# Mutants of a nanobody designed against a head-to-tail stopper

The starting design was a nanobody (VHH) that met its target, a head-to-tail stopper protein, mainly through CDR2 and CDR3.

Target sequence: MAELIDEEFADWMEPVHVRTRVGEGAWGSTYSDEVEVTCNWAFANRVAQSSDGSTITSSTQITAGARYRSTFTEGSLVTLPDDPHEYKVIEVRTWPGADSQVEVFLV

Starting binder sequence: EVQLVESGGGLVQPGRSLTLSCAASGSISDSDAMGWYRQAPGKQRELVAAIQGGKIKYADSVKGRFTISRDNAKNSIYLQMNSLRPEDTALYYCARWLPLGFDPDYWGQGTQVTVSS

This is the structural model for those sequences.
Amino acid sequence: MAELIDEEFADWMEPVHVRTRVGEGAWGSTYSDEVEVTCNWAFANRVAQSSDGSTITSSTQITAGARYRSTFTEGSLVTLPDDPHEYKVIEVRTWPGADSQVEVFLV
Amino acid sequence: EVQLVESGGGLVQPGRSLTLSCAASGSISDSDAMGWYRQAPGKQRELVAAIQGGKIKYADSVKGRFTISRDNAKNSIYLQMNSLRPEDTALYYCARWLPLGFDPDYWGQGTQVTVSS
Repeated sequence: MAELIDEEFADWMEPVHVRTRVGEGAWGSTYSDEVEVTCNWAFANRVAQSSDGSTITSSTQITAGARYRSTFTEGSLVTLPDDPHEYKVIEVRTWPGADSQVEVFLV
Repeated sequence: EVQLVESGGGLVQPGRSLTLSCAASGSISDSDAMGWYRQAPGKQRELVAAIQGGKIKYADSVKGRFTISRDNAKNSIYLQMNSLRPEDTALYYCARWLPLGFDPDYWGQGTQVTVSS
């Protein structure tokens, strides 16, 4: 499945590292091995909604190919380039009519 | 619904400068990708400059001469065009992506820039 991205913006796609939340174990959440995802991200404060209906101000958003929807499950851990903060996925949005991308809200 | 309104175009002599402005009717944020396209008669529309957060890019033909900037408090982006050349003559459009990776979702009507003696 190919990403729909204008080639003029390929240089704005950067590697992030994701540990997907895959379940719960005896000691809390369990995570996949780390994978690298090349995607667009930006710092901005935007309102996100977690699965329990609560609203949270997200500090950072990712736009990634739709094939990565299951990589960025709620609670997954994300590391951005040159940023020591370990981000947590709050919400993954899809857009009506958008054909190949998801928007991921991090804190 | 977001509307984009360009201003600042005009007729100028080669070597002179112009600043284009684009005001958005709604709030913009650093995660919004915005930019400028231009289209000269008989040519395809081309990206001139784009900005998203701290990321900025320019077409090769304008690097070093044009500067894009954003002022979120004014819901506006700007294009400072220095050392203008006749080949910069075009209709200049402001654009906004939601999200980045597709064609822009919003366009302005355009502002004409004509560089001629």

None of the binders was made or assayed, and all structures and outcomes were computed. Numbering is sequential along each chain and follows no antibody scheme.

Binder residues Leu47, Ala50, Trp97 and Leu100 gathered around a patch formed by the target's Phe9 and Trp12. In CDR2, Lys55 and Lys57 formed salt bridges with target Glu14 and Asp11, respectively, and Gln52 hydrogen-bonded to target Asn40. In CDR3, Pro99 rested on target Thr63 and Phe102 on target Leu4. Each mutant was built from and compared with the current lead, initially this design.

## 1. Pro99 to Trp

Binder Pro99 lay against Thr63 on a target strand. With tryptophan there, the binder was predicted to end up binding about as well as before. The indole kept that contact and reached target Trp95, Gln101, Val102 and Glu103, but the wider footprint brought no evident benefit. Proline was retained.

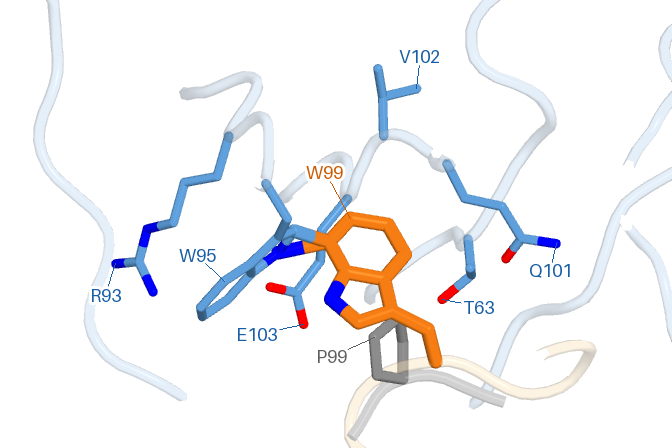
Pro99 to Trp near target Thr63, Trp95 and Gln101, with the old side chain gray, the new one orange and target residues blue. Dashes in these pictures mark polar contacts in a single prediction; only those that persist from model to model count as bonds in the text.

## 2. Lys55 to Phe

Binder Lys55 leaned on target Trp12, paired with Glu14 and hydrogen-bonded to the Trp41 backbone. If it became phenylalanine, the binder was expected to bind far worse. No reliable pose emerged. The likely cause was loss of the charged amine, since a phenyl ring can make neither polar interaction.

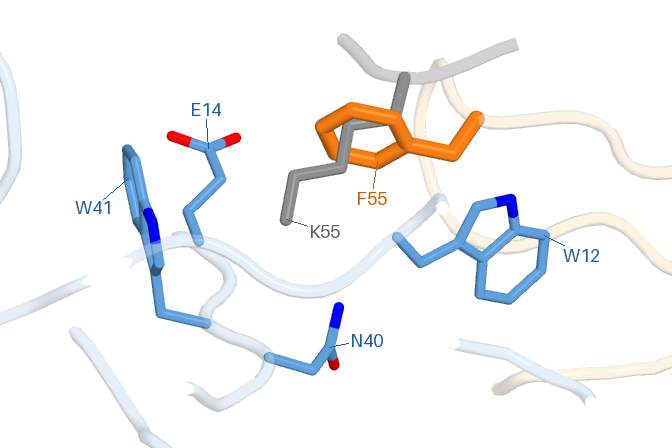
Lys55 to Phe beside target Trp12, Glu14 and Trp41.

## 3. Asp30 to Glu and Lys55 to Thr

Asp30 in CDR1 grazed target Ala42, Phe43 and Ala44, while binder Lys55 engaged target Trp12, Glu14 and Trp41. The computed consequence of this pair was weaker binding, with no dependable pose. Threonine is short and uncharged and probably could not replace lysine, although the two mutations were not separated.

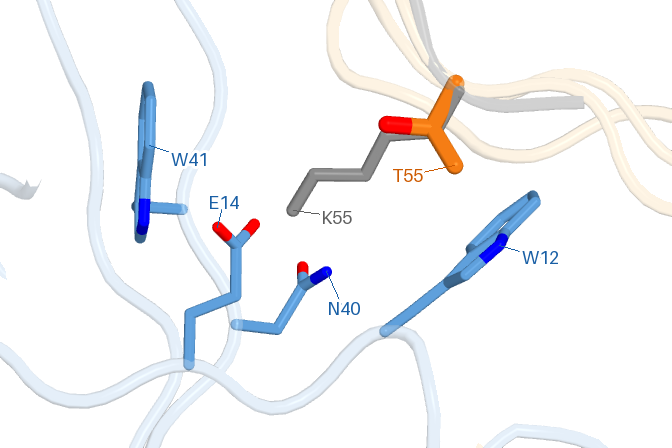
Lys55 to Thr, overlaid on the earlier design's pose, near target Trp12, Glu14 and Trp41.

## 4. Gln52 to Tyr

Binder Gln52 sat against target Trp12 and Ala42 and hydrogen-bonded to Asn40. The tyrosine substitution greatly reduced predicted affinity. The mutant could not be placed with confidence, but a rigid phenol plausibly matched neither the space nor the hydrogen-bond geometry of the amide.

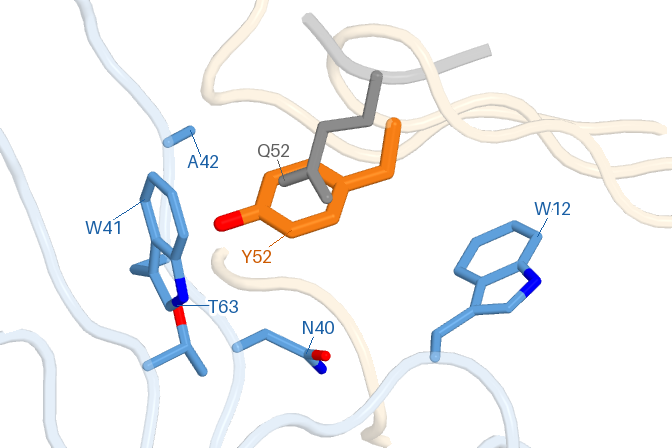
Gln52 to Tyr among target Trp12, Asn40 and Ala42.

## 5. Lys55 to Leu

Binder Lys55 combined nonpolar contact at target Trp12 with polar bonds to Glu14 and Trp41. As for leucine, it left the binder with worse predicted binding. The pose was uncertain. Leucine can imitate lysine's hydrocarbon stem but not its amine, which suggested that hydrophobic contact alone was insufficient here.

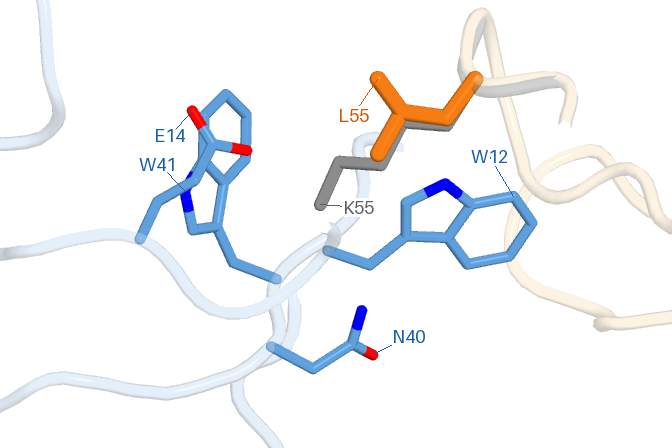
Lys55 to Leu, superimposed on the earlier design's pose, with target Trp12, Glu14 and Trp41.

## 6. Lys55 to Leu and Leu100 to Tyr

Binder Lys55 held the salt bridge to target Glu14, and Leu100 in CDR3 touched target Phe9 and Trp12. If both mutations were made, binding was predicted to be far worse. No trustworthy pose was obtained. The decline exceeded that for Lys55 to Leu alone, hinting that the larger, more polar tyrosine added a penalty in this background.

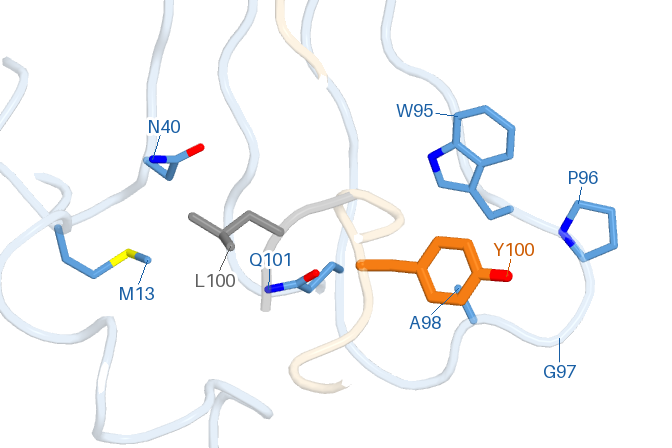
Leu100 to Tyr, laid onto the earlier design's pose, near target Met13, Asn40, Trp95 and Gln101.

## 7. Ile56 to Phe and Lys57 to Leu

Binder Ile56 only brushed target Trp12. Its neighbour Lys57 lay across target Phe9 and Trp12, paired with Asp11 and hydrogen-bonded to the Glu8 backbone. The modelled result of replacing both was poorer binding, and the pose was unresolved. Losing the lysine's two polar bonds was the likelier cause, though the new phenylalanine may have contributed.

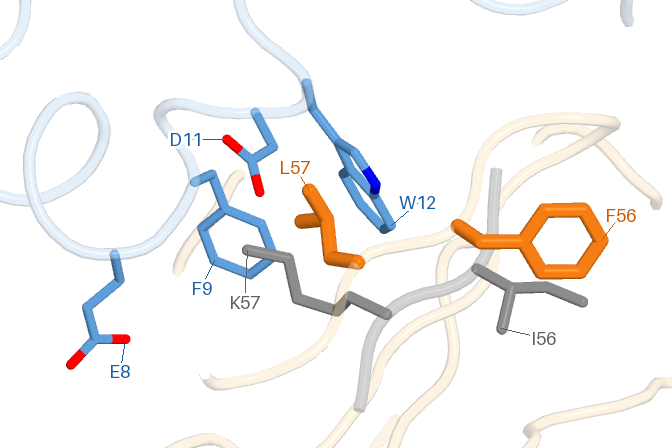
Lys57 to Leu and Ile56 to Phe beside target Glu8, Phe9, Asp11 and Trp12.

## 8. Ser31 to Phe

Ser31 in CDR1 made only glancing contact with target Ala42, Ala44, Arg46 and Gln61. The phenylalanine substitution enhanced predicted affinity, and this mutant became the current lead. The ring settled against target Ala42, Arg46, Gln61, Ile62 and Glu103, while binder Asp30 gained contact with target Ala44. The larger side chain probably covered strand surface that serine had left open.

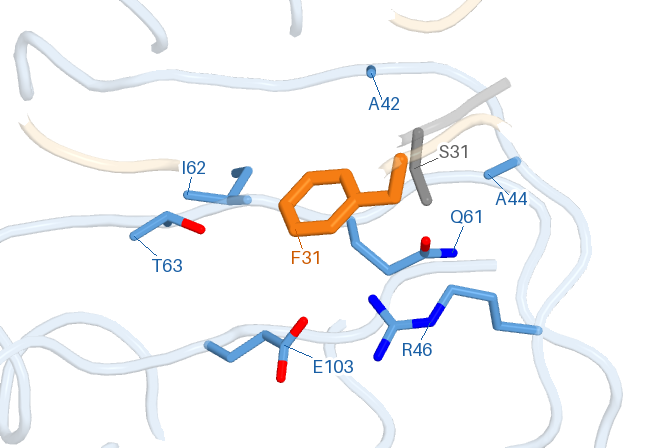
Ser31 to Phe with target Ala42, Arg46, Gln61, Ile62 and Glu103.

## 9. Phe31 to Tyr and Gln52 to Ser

Binder Phe31 covered the patch around target Arg46 and Gln61, and binder Gln52 contacted target Trp12, Asn40 and Ala42. With both changed, the binder was expected to end up binding far worse. There was no credible pose. Serine was probably too short to reach target Asn40, but an effect of the tyrosine hydroxyl could not be excluded.

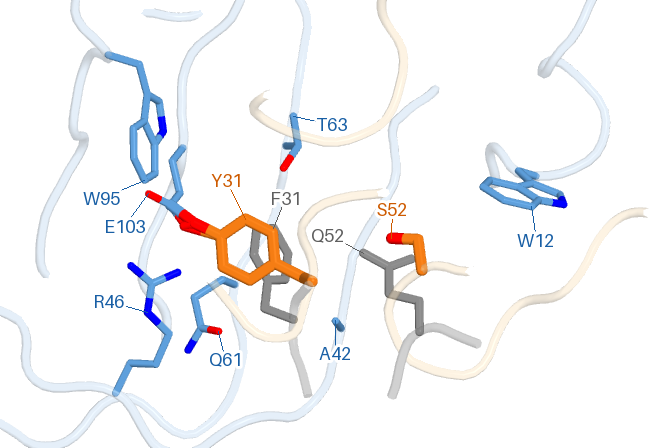
Phe31 to Tyr and Gln52 to Ser near target Trp12, Ala42, Arg46 and Gln61.

## 10. Pro99 to Gly

Binder Pro99 still rested on target Thr63. If glycine took its place, the binder was predicted to bind worse. Glycine merely skimmed target Thr63 and Gln101. Binder Gly101 gained a backbone hydrogen bond to target Asp6, and binder Phe102 reached target Thr63 and Ser100, but CDR1 lost packing against target Ala44 and Arg46. Since tryptophan had been tolerated, the missing side-chain contact seemed a better explanation than a specific need for proline.

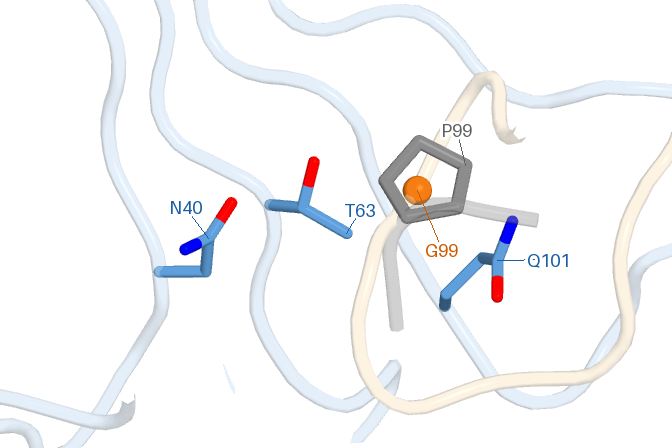
Pro99 to Gly beside target Asn40, Thr63 and Gln101.

## 11. Ile51 to Trp, Trp97 to Leu and Leu98 to Asn

In the binder, Ile51 lightly touched target Trp12, Trp97 lay on target Phe9, and Leu98 had no steady partner. Together the three mutations improved computed binding, and all were carried into the current lead.

Binder Leu97 kept the contact with target Phe9, while Trp51 and Asn98 only grazed target Trp12 and Gln101, respectively. Elsewhere, binder Gly53 gained a backbone hydrogen bond with target Phe43 and binder Phe102 met target Met13, although CDR1 lost contacts with target Ala42 and Arg46. The benefit may have come from a reseating of the loops, and no single mutation could be credited.

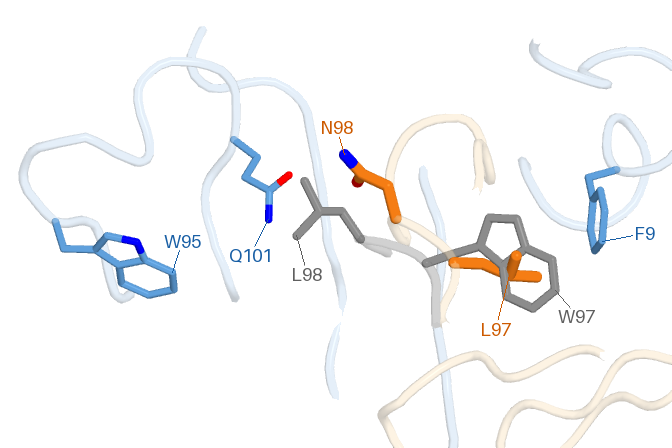
Trp97 to Leu and Leu98 to Asn with target Phe9, Trp95 and Gln101.

## 12. Phe31 to Ser and Gly101 to Leu

Binder Phe31 lay against target Arg46, Gln61 and Glu103, whereas binder Gly101 scarcely reached target Leu4 and Asp6. The double substitution raised predicted affinity, and the mutant became the current lead.

Leu101 packed against target Glu3 and Leu4 and formed a backbone hydrogen bond with Asp6. The restored Ser31 hydrogen-bonded to target Arg46, and binder Asn98 to target Gln101. A firmer hold on the target's N-terminal loop plausibly made up for the lost ring, though neither mutation was examined alone in this background.

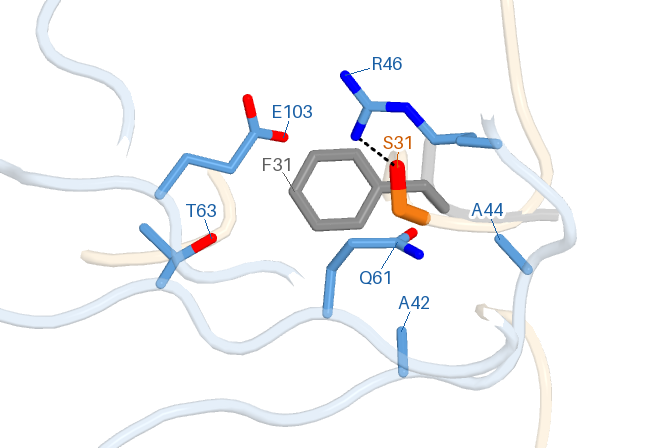
Phe31 to Ser near target Arg46, Gln61 and Glu103.

## 13. Gln52 to Val, Pro99 to Trp and Phe102 to Tyr

In the binder, Gln52 bonded to target Asn40, Pro99 touched target Thr63, and Phe102 now nestled among target Phe9, Trp12, Met13 and Asn40. As for this triple mutant, its predicted binding ended up far worse, with no secure pose. Valine cannot reproduce the amide's hydrogen bond, and tyrosine may have pushed a hydroxyl into a largely nonpolar site. Pro99 to Trp had been neutral in the starting design and was less suspect.

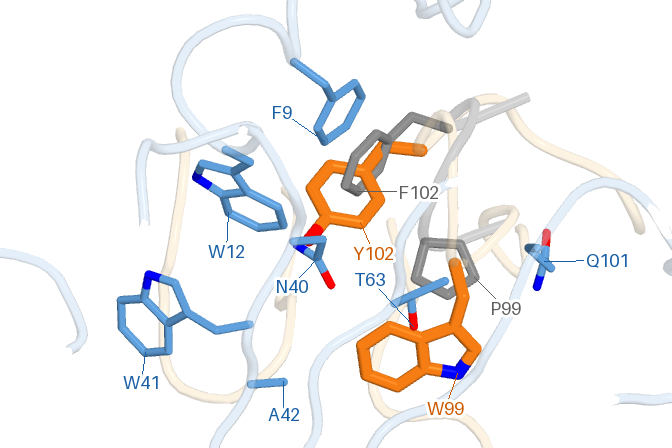
Phe102 to Tyr and Pro99 to Trp, overlaid on the earlier design's pose, with target Phe9, Trp12, Asn40 and Thr63.

## 14. Gly54 to Asp

Gly54 in CDR2 made marginal contact with target Trp41 and Phe43. If aspartate replaced it, binding was expected to worsen. The new residue just brushed target Phe43, and binder Gly53 lost its backbone bond to that residue. Binder Lys55 also lost a hydrogen bond to the target Trp12 backbone and its packing against Trp41. Glycine probably allowed a loop conformation that held both neighbours in place.

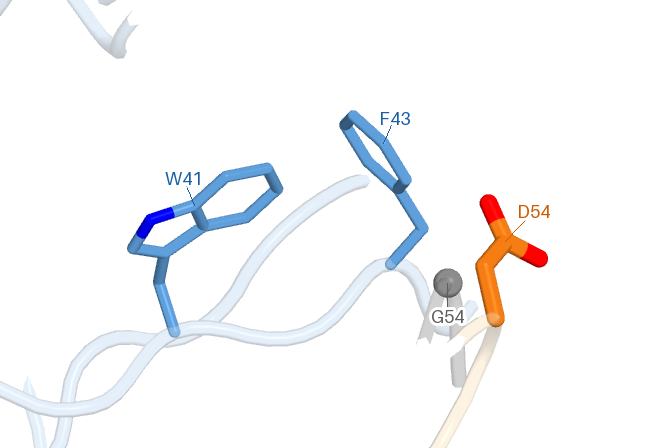
Gly54 to Asp beside target Trp41 and Phe43.

## 15. Lys55 to Met and Pro99 to Lys

Binder Lys55 paired with target Glu14 and both touched and hydrogen-bonded to Trp12 and Trp41, while binder Pro99 sat on target Thr63. The predicted consequence of these mutations was much weaker binding. The mutant could not be reliably positioned. Methionine approaches lysine in length but lacks the amine, as did every other replacement there, and the share owed to Lys99 remained unknown.

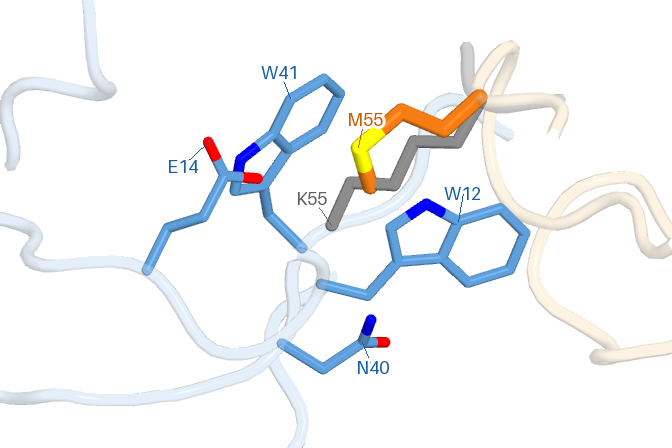
Lys55 to Met, placed on the earlier design's pose, near target Trp12, Glu14 and Trp41.

## 16. Asp30 to Ser and Ser31 to Ile

Binder Asp30 touched target Ala44, and binder Ser31 hydrogen-bonded to target Arg46. The paired substitution reduced modelled affinity. Binder Ser29 and Ser30 both bonded to target Arg46, and Ile31 lay against target Arg46, Gln61 and Glu103, while binder Asn98 lost its bond to target Gln101. That loss, or removal of a negative charge near the arginine, may have mattered, but the contacts did not clearly explain the result.

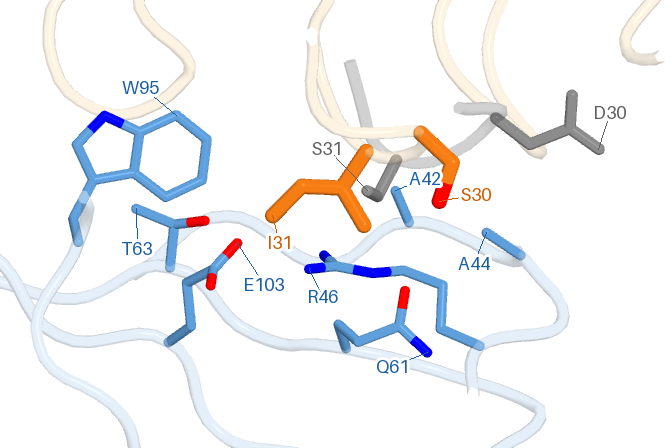
Ser31 to Ile and Asp30 to Ser with target Ala44, Arg46, Gln61 and Glu103.

## The final design and what the target favored

Mutant 12 was the best design overall, with a confidently modelled interface and far better predicted binding than the start. It carried Ile51 to Trp, Trp97 to Leu, Leu98 to Asn and Gly101 to Leu.

Final binder sequence: EVQLVESGGGLVQPGRSLTLSCAASGSISDSDAMGWYRQAPGKQRELVAAWQGGKIKYADSVKGRFTISRDNAKNSIYLQMNSLRPEDTALYYCARLNPLLFDPDYWGQGTQVTVSS

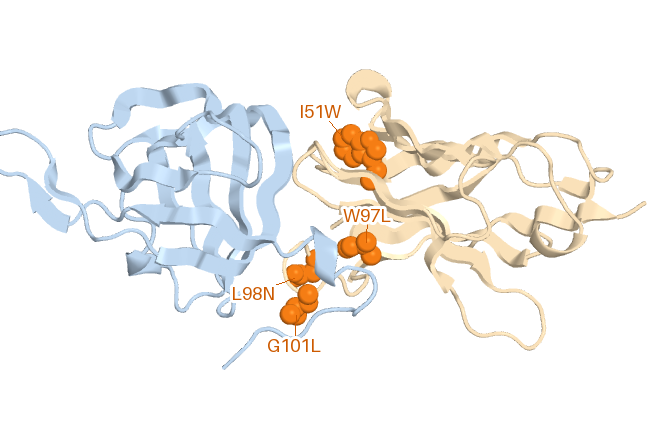
The final complex, with the target pale blue, the binder pale orange and side chains that differ from the start as orange spheres.

The predictions favored a binder that surrounded target Phe9 and Trp12 with nonpolar side chains, here Leu47, Ala50, Leu97 and Phe102, and bordered them with polar bonds from CDR2. These called for lysine at 55 facing target Glu14 and glutamine at 52 facing target Asn40, with glycine at 54 preserving the backbone contacts. Lysine at 57, facing target Asp11, was supported less directly.

In CDR3, the favored arrangement had a side chain at 99 to cover target Thr63, Leu100 packed alongside, Asn98 bonded to target Gln101, and Leu101 against the target's N-terminal loop. CDR1 was more permissive, as both serine and phenylalanine at 31 appeared in improved mutants.

The predictions argued against uncharged residues at binder position 55, replacing the amide at 52, aspartate at 54 and glycine at 99. Tyrosine at 100 or 102 was suspect, though seen only alongside other mutations. Extra contacts alone did not reliably improve predicted binding.